A minibinder for small ribosomal subunit protein mS25

The target is small ribosomal subunit protein mS25 from Protostomia, possibly a single domain of it.

Target sequence: MPFMKGAAPIRRTIQYLEAGKIVLKDRIKIFSVHYNTLGENHRGTREFVFWHIPQIQFKNPDVQVLTLKNMTPTPFIRCFMSDGKDMLIDVDNRDKDRIHDHILQVLGKPKETLDMEAMAREKKDNPANFGYMCDKHCMCEILGQVPCPAVVPLPKSWRGKFKNEEL

Starting binder sequence: SYYMDEYAMMQLFNYLLERGASVDAAQQITEYMYYNYEYYDVDEMIQAMRRRLSEESVRFLRSLSPEELREIVQEFMDFMQ

Co-folded model of the target and the binder:
């Protein structure tokens, strides 16, 4: 019944992360988002970061995804290619949906490419397997988890095991 | 702080998904409540969402009993206070 008292760590569900649509082209190695925590012209970028950066990191494990805060007067996205070239995308005053769609259109793989890649590869994903006989040591090694549950613990009353108690 | 705001948004979003909302509907409802909780009481929030949100989101809201919907909105707004 009470859902705000869950004891589980703050995290993005696999359902949400898998729903991400942006699969970046192979040539993109670094994807950085520059924005300020204040300012109306950064609001769309803050929302884009909150909702979609976790999905992008999840879908693109080989891409270094960075967020850089409070260093510039206007927000922008900068990408570095495998050939050493970069691309800068101005996102000043754009809402999150326009940013998302633009990134998908310009930097994303088209659906045809994704379908071909899916057909060429068998799915061997085991996303729930951490620490035990795998390369990942903890939940926070699933890309897109912010904040890390191990570093910023929730109050006991918000954790799933304890939600049946008046903590 | 930013931690508390992100916590509230993720908890509501995850709960709406558990109740059967689509990802798009859960996201839209969560954002609307987060940015508007200061301006409405519970009944005003529900009516505003039914007028303003997408057909998909409104369909989900209507799939909940009135008591259940009020409880969800009340719990979120109480947490944000």
């Amino acid at each position: 019944m009470p859902f705000m008292k869950g004891a589980a760590p703050i995290r993005r569900t696999i359902q949400y992360l898998e729903a991400g649509k942006i699969v970046l082209k192979d040539r993109i190695k670094i994807f950085s988002v520059h924005y300020n925590t204040l300012g109306e012209n950064h609001r769309g970028t803050r929302e884009f970061v909150f909702w979609h950066i976790p999905q992008i990191q999840f879908k693109n494990p080989d891409v270094q995804v960075l967020t850089l805060k409070n260093m510039t007067p206007t927000p922008f996205i900068r990408c570095f290619m495998s050939d050493g070239k970069d691309m800068l995308i101005d996102v000043d005053n754009r809402d999150k949906d326009r940013i998302h769609d633009h990134i998908l259109q310009v930097l994303g793989k088209p659906k045809e490419t994704l379908d071909m890649e899916a057909m060429a590869r068998e799915k061997k994903d085991n996303p729930a397997n951490f620490g035990y006989m795998c390369d990942k040591h903890c939940m926070c090694e699933i890309l897109g988890q912010v904040p890390c549950p191990a570093v910023v613990p929730l109050p006991k009353s918000w954790r799933g095991k304890f939600k049946n108690e008046e903590l | 702080s930013y931690y508390m705001d992100e916590y509230a948004m993720m908890q509501l979003f995850n709960y709406l998904l558990e109740r059967g909302a689509s990802v798009d509907a859960a996201q839209q409802i969560t954002e609307y409540m987060y940015y508007n909780y200061e301006y409405y009481d519970v009944d005003e929030m529900i009516q505003a969402m039914r007028r303003r949100l997408s057909e998909e989101s409104v369909r989900f809201l209507r799939s909940l009993s009135p008591e259940e919907l009020r409880e969800i909105v009340q719990e979120f707004m109480d947490f944000m206070q």

Every structure and outcome described here comes from prediction, and no affinity has been measured.

The first variant carries Y7→D/F13→L in the binder's first helix, and the predicted effect is positive. Y7 lies against target I10 and hydrogen-bonds to the backbone of target G6, whereas the short aspartate holds no lasting contact. Leucine at 13 meets the same target residues as phenylalanine, Y16 and W51, so this aromatic patch accepts an aliphatic partner. Nearby, binder M10 gains target R11 and binder N14 gains target T13. The smaller side chains may let the helix settle differently, though neither can be credited alone. This variant becomes the incumbent, the design to beat.

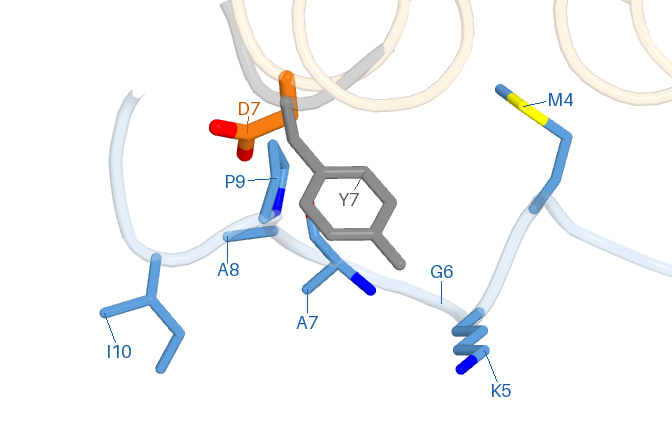
Y7→D beside target residues M4 to I10, with the old side chain gray, the new one orange and the target's residues blue. These views use one predicted model apiece and draw its polar contacts as dashes; the description keeps to bonds found in a majority of the models.

With D7→V/Q11→M/L12→W/L13→I, all in the first helix, the predicted effect is strongly negative. The variant cannot be placed reliably on the target, so only the old contacts offer clues. Binder Q11 rests against target M4 and P9 and hydrogen-bonds to the backbone of K5 and G6, bonds that a methionine side chain cannot make. Tryptophan adds bulk where L12 meets target F3, and valine and isoleucine, branched near the backbone, suit a helix less well than leucine. Any of these could contribute.

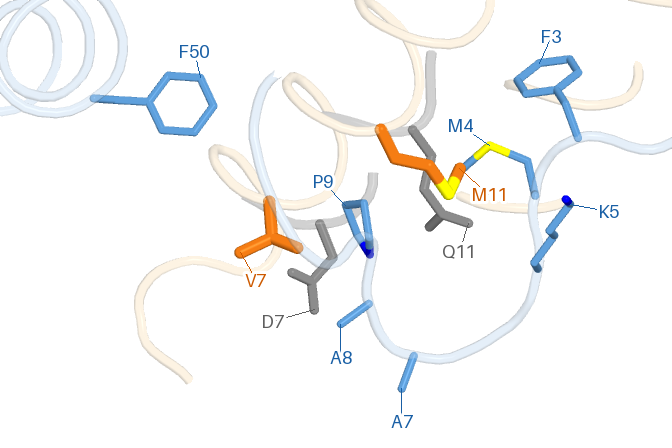
Q11→M and D7→V, laid onto the incumbent's pose, near target F3, M4, K5 and P9.

E71→Q, in the fifth helix, has a negative predicted effect. The glutamate lies against target M1, which the glutamine only grazes. Elsewhere, binder M4 gains target E47 and F50, and binder M9 gains W51. Removing the charge may matter, but this mixture of gains and losses does not explain the result.

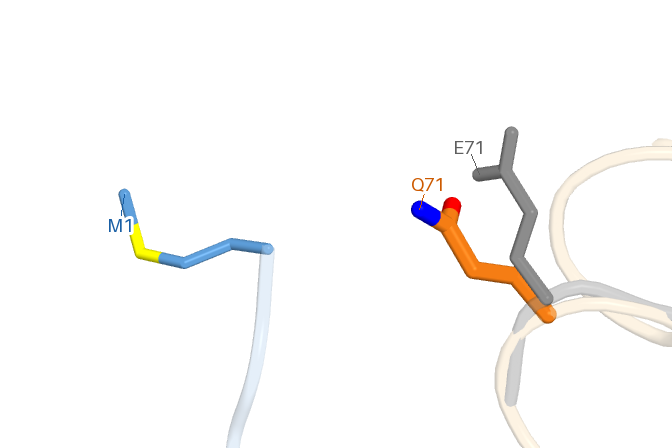
E71→Q next to target M1.

For D7→L/Y15→S the predicted effect is negative and large, and no dependable binding arrangement emerges. D7 has no regular partner to lose, while binder Y15 covers target F3, in the target's N-terminal loop. Serine is too small to replace that ring-to-ring contact. This is a plausible cause, although the leucine may share the responsibility.

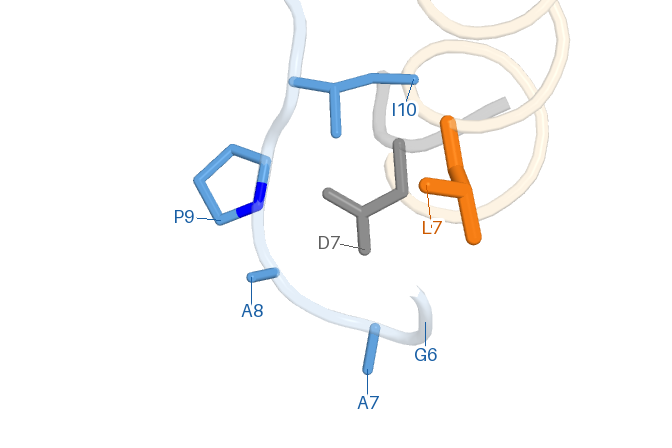
D7→L alongside target G6, A7, A8, P9 and I10.

The predicted effect of Y35→F, in the second helix, is neutral. Removing the hydroxyl removes a hydrogen bond to target E47, leaving the ring in marginal contact. Binder M10 also loses target R11, while binder M4 gains E47 and F50 and binder E6 forms a salt bridge with target R12. Either the hydrogen bond is worth little or these adjustments offset it. The incumbent stays, with its tyrosine.

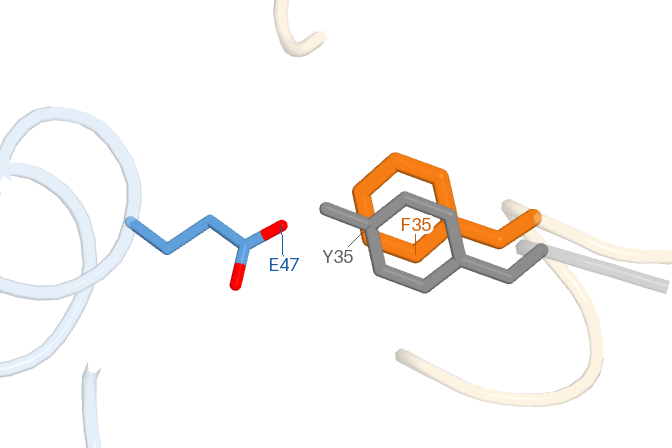
Y35→F beside target E47.

V23→T has a strongly negative predicted effect. In the incumbent, this second-helix valine nestles against Q15, Y16 and A19 on a target helix, but with threonine the binder's position becomes uncertain. The two side chains have nearly the same shape, with a hydroxyl replacing a methyl. The likely lesson is that this spot needs a nonpolar group, since a hydroxyl shielded from water is costly unless it finds a partner.

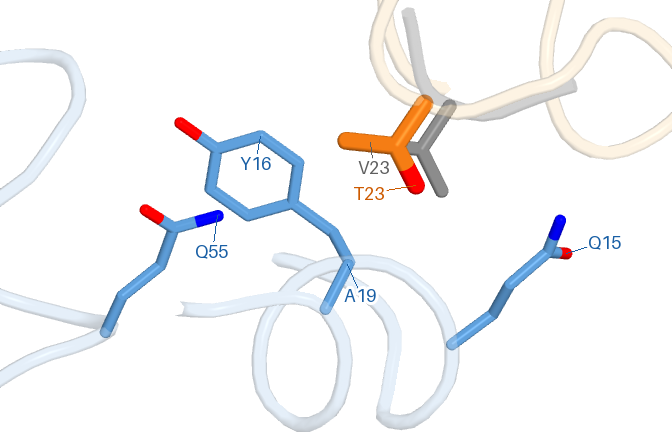
V23→T among target Q15, Y16, A19 and Q55.

One helical turn along, Q27→L gives a negative predicted effect. Binder Q27 lies against target W51, and the leucine variant has no trustworthy placement. Leucine might seem a natural neighbor for tryptophan, but the slimmer, flat-ended glutamine may fit better, or its amide may suit a partly exposed site. The contacts cannot distinguish these explanations.

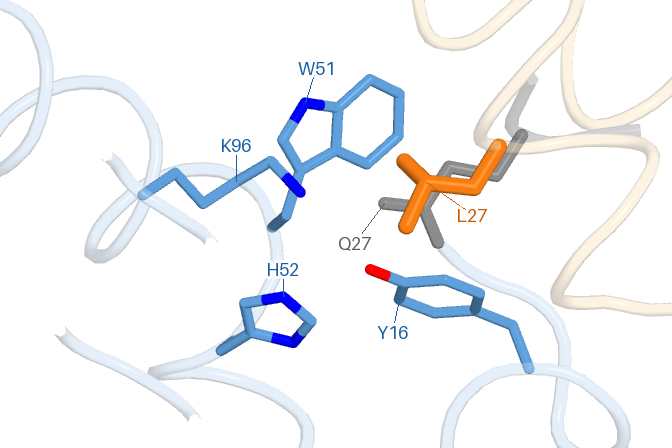
Q27→L near target Y16, W51, H52 and K96.

The predicted effect is also negative for L13→A/E31→V, which leaves the geometry of the complex unresolved. Both positions face target W51. Alanine shortens the side chain that spans Y16 and W51. Binder E31, in the second helix, lies against W51, hydrogen-bonds to it and forms a salt bridge with target K96, though it sits close to the like charge of target E47. Valine can make neither polar interaction. The pair probably weakens the hold on W51, in unknown proportions.

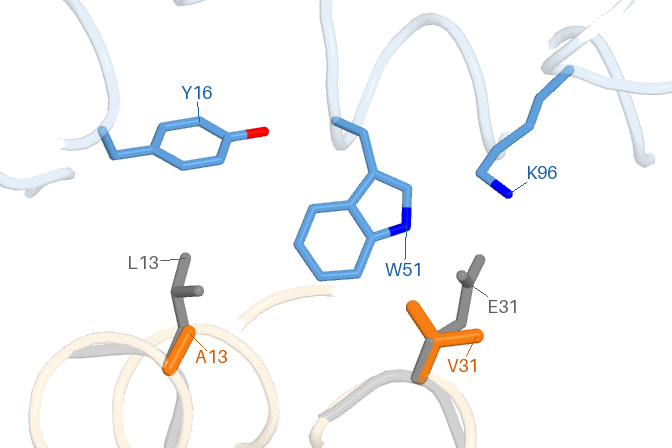
E31→V and L13→A, laid onto the incumbent's pose, with target Y16, W51 and K96.

E6→I, near the start of the first helix, is negative in its predicted effect. Glutamate rests against target F50, and isoleucine keeps that contact while adding I10. Binder M10 also gains target W51, and binder Q11 gains K5. These additions do not account for a decline. A glutamate may simply suit the beginning of a helix, and the neighborhood of target R12, better than a branched hydrocarbon does.

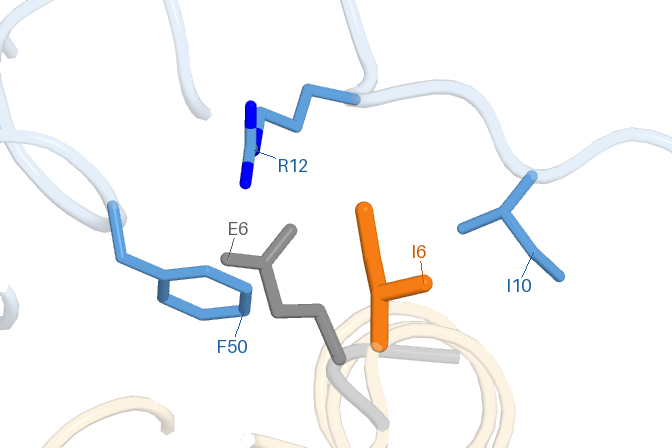
E6→I with target I10, R12 and F50.

Q11→R produces a positive predicted effect. Like glutamine, arginine lies along target M4 and P9 and hydrogen-bonds to the backbone of K5 and G6. The only other change is that binder L17 slips away from target Q15. With the same partners, the advantage may lie in the quality of the bonds, as the long, charged arginine is well suited to donating hydrogen bonds to a loop's carbonyl oxygens. R11 is carried forward in the new incumbent.

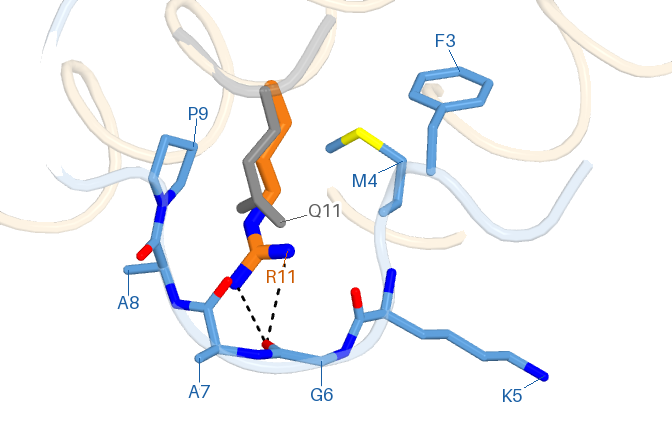
Q11→R against the target loop from F3 to P9.

Combining Y15→K/L17→F/Y35→M/I72→K has a large negative predicted effect, with no credible model of the complex. Binder Y15 and I72, from the first and fifth helices, both contact target M1 and F3, so two lysines bring charge to a nonpolar cluster. Phenylalanine enlarges L17, which only brushes target T13, Q15 and Y16, and methionine gives up the bond from Y35 to target E47. Since that bond proved dispensable in Y35→F, the lysines are likelier suspects, though neither is tested alone.

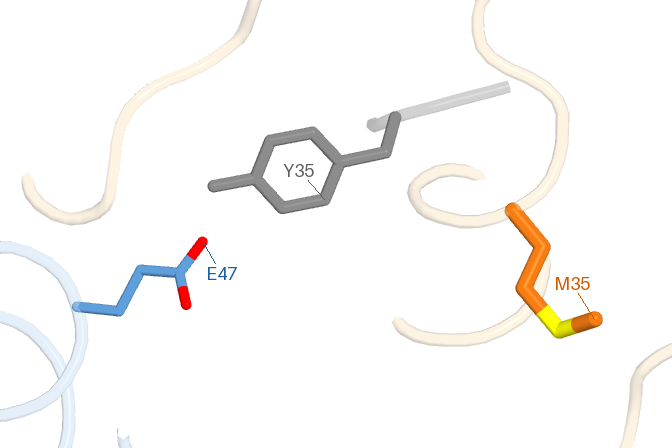
Y35→M, laid onto the incumbent's pose, beside target E47.

For E31→Y the predicted effect is strongly negative. Tyrosine fits against target E47, W51 and K96 and hydrogen-bonds to E47, relieving the closeness of two acids. However, the salt bridge to K96 and the hydrogen bond to W51 disappear, and binder E71 loses target M1. This single substitution suggests that the carboxylate's polar interactions outweigh both the repulsion and the extra surface of a ring.

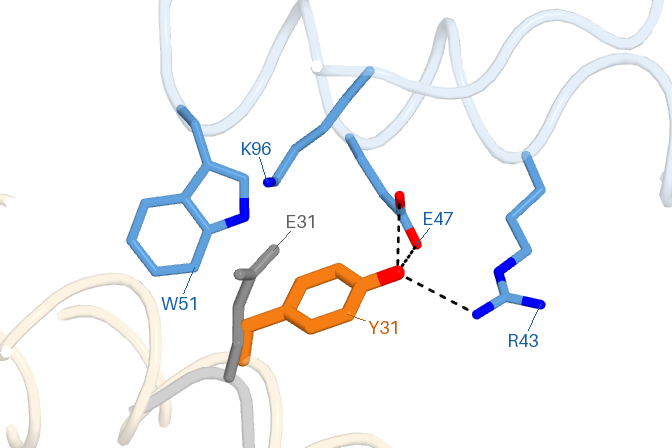
E31→Y among target R43, E47, W51 and K96.

L12→M/Y15→F/L17→W/F76→L likewise has a sharply negative predicted effect, and where the binder sits is left in doubt. In the incumbent, L12 contacts target F3, Y15 contacts M1 and F3, and F76 contacts target M4. Three fairly conservative substitutions thus reshape the surface holding the target's N-terminus, while a bulky tryptophan enters at the margin near target T13, Q15 and Y16. Poorer fit or crowding is possible, but no single cause can be picked out.

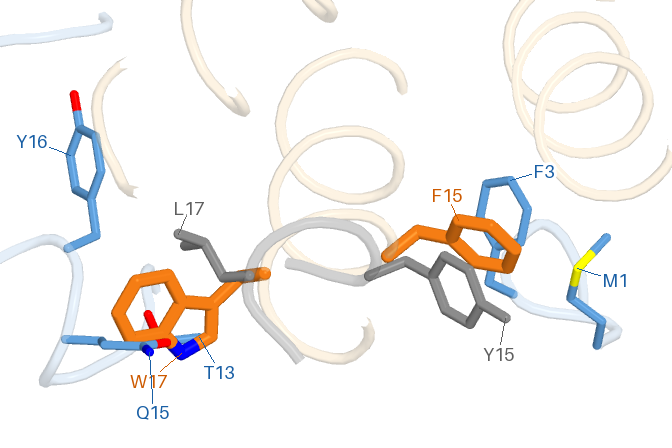
L17→W and Y15→F, laid onto the incumbent's pose, with target M1, F3, T13, Q15 and Y16.

The predicted effect of A8→L/E31→G is heavily negative. In the first helix, alanine scarcely reaches target M4, whereas leucine engages both F3 and M4. Binder R11 adds a bond to the backbone of F3, Y15 gains target P2 and E75 gains M1, although binder F76 loses target M4. Glycine, meanwhile, abandons the salt bridge to K96, keeps only a trace of contact with W51 and tends to loosen a helix. Losing the glutamate is the likelier cause, in keeping with the other substitutions at 31, but the leucine's own effect is unknown.

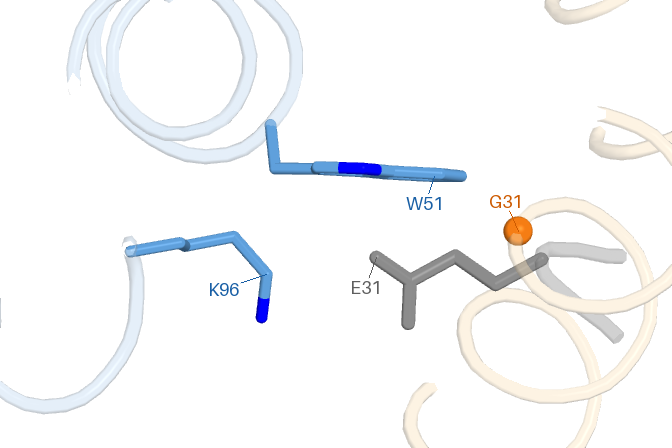
E31→G near target W51 and K96.

Shortening the arginine with R11→A has a negative predicted effect. Alanine touches target F3 but gives up M4, P9 and the hydrogen bonds to K5 and G6. Binder M10 also loses P9, and new contacts from binder D7 to target I10 and binder L17 to target Q15 apparently fail to compensate. The series of arginine, glutamine and alanine suggests that position 11 needs both reach and hydrogen-bond donors.

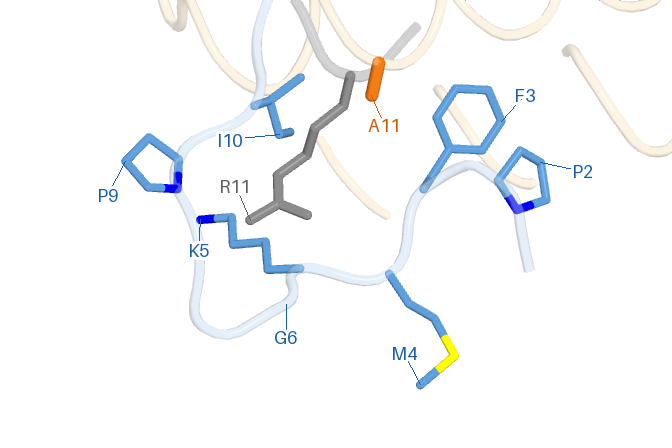
R11→A facing target F3, M4, K5, G6 and P9.

With M77→I, in the fifth helix, the predicted effect is positive. Neither side chain makes a persistent contact with the target, and the one interface change is that binder E71 loses target M1. The contacts do not explain the gain, which may arise within the binder's own fold. The isoleucine variant becomes the incumbent.

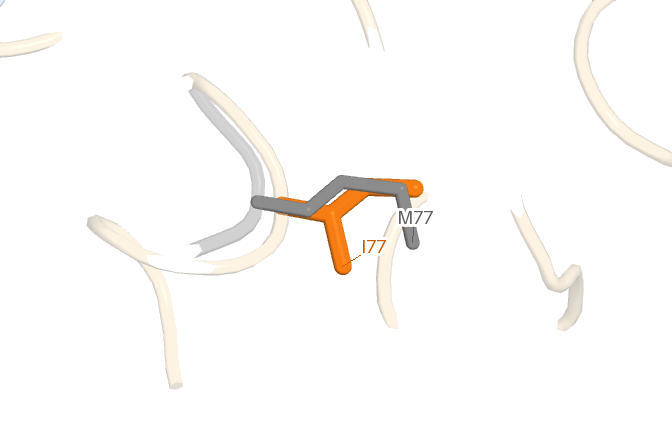
M77→I, with no target residue close enough to be drawn.

T30→V/R52→E/E71→Y/F79→H has a positive predicted effect. Valine keeps the contact of binder T30 with target W51 while exchanging a hydroxyl for a methyl. Position 52, in the third helix, stays clear of the target with either charge. Tyrosine at 71 reaches target F3, where glutamate had no stable partner, and histidine at 79 preserves the contact with target M4. Binder E75 loses its hydrogen bonds to the backbone of F3 and M4. Better nonpolar cover of W51 and F3 is a reasonable reading, but the credit belongs to the set, and all four are kept.

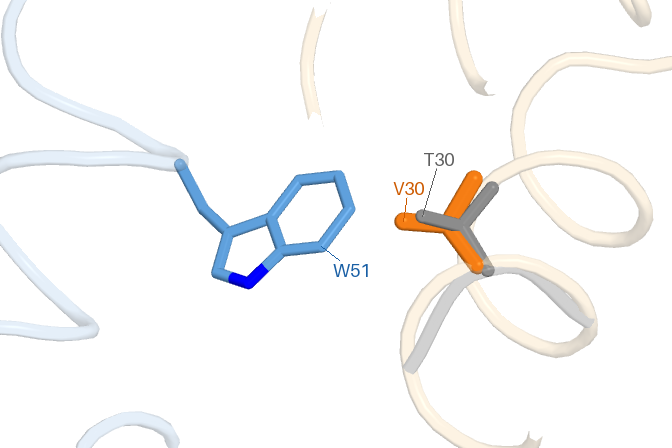
T30→V against target W51.

This variant is the best overall, with a confidently modelled interface and a large predicted improvement over the start. It carries Y7→D/Q11→R/F13→L/T30→V/R52→E/E71→Y/M77→I/F79→H.

Final binder sequence: SYYMDEDAMMRLLNYLLERGASVDAAQQIVEYMYYNYEYYDVDEMIQAMRRELSEESVRFLRSLSPEELRYIVQEFIDHMQ

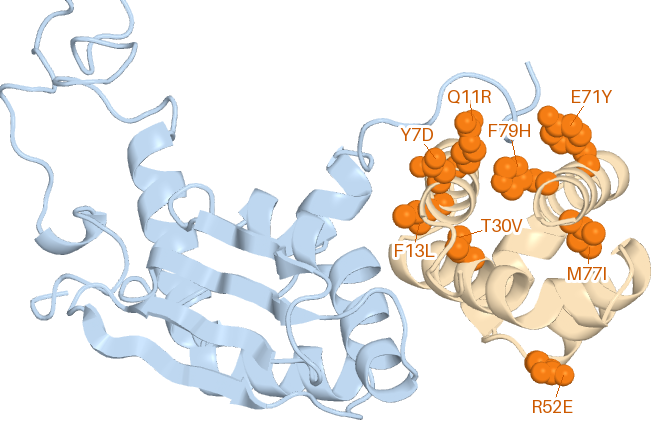
The whole final complex, with the target pale blue, the binder pale orange and the side chains that differ from the start as orange spheres.

The predictions favor a binder that holds two regions of mS25. At the target's N-terminal loop, they favor a long hydrogen-bond donor at binder position 11, where the final arginine bonds to the backbone of F3, K5, G6 and A7. Around it, binder L12, Y15, Y71 and I72 give target F3 nonpolar and aromatic company, while F76 and H79 meet target M4. Variants that put small or charged residues at 15, or lysine at 72, fare badly, though always alongside other substitutions.

On the target's helical surface, the predictions favor nonpolar valine at binder position 23 against Y16 and A19, with L13, Q27 and V30 gathered around W51, and a glutamate at 31 that bonds to both W51 and K96. The hydroxyl of binder Y35 appears optional. They disfavor threonine at 23, alanine at 11, giving up the carboxylate at 31, and trading E6 or Q27 for the branched hydrocarbons tried there, even where a substitution adds contacts.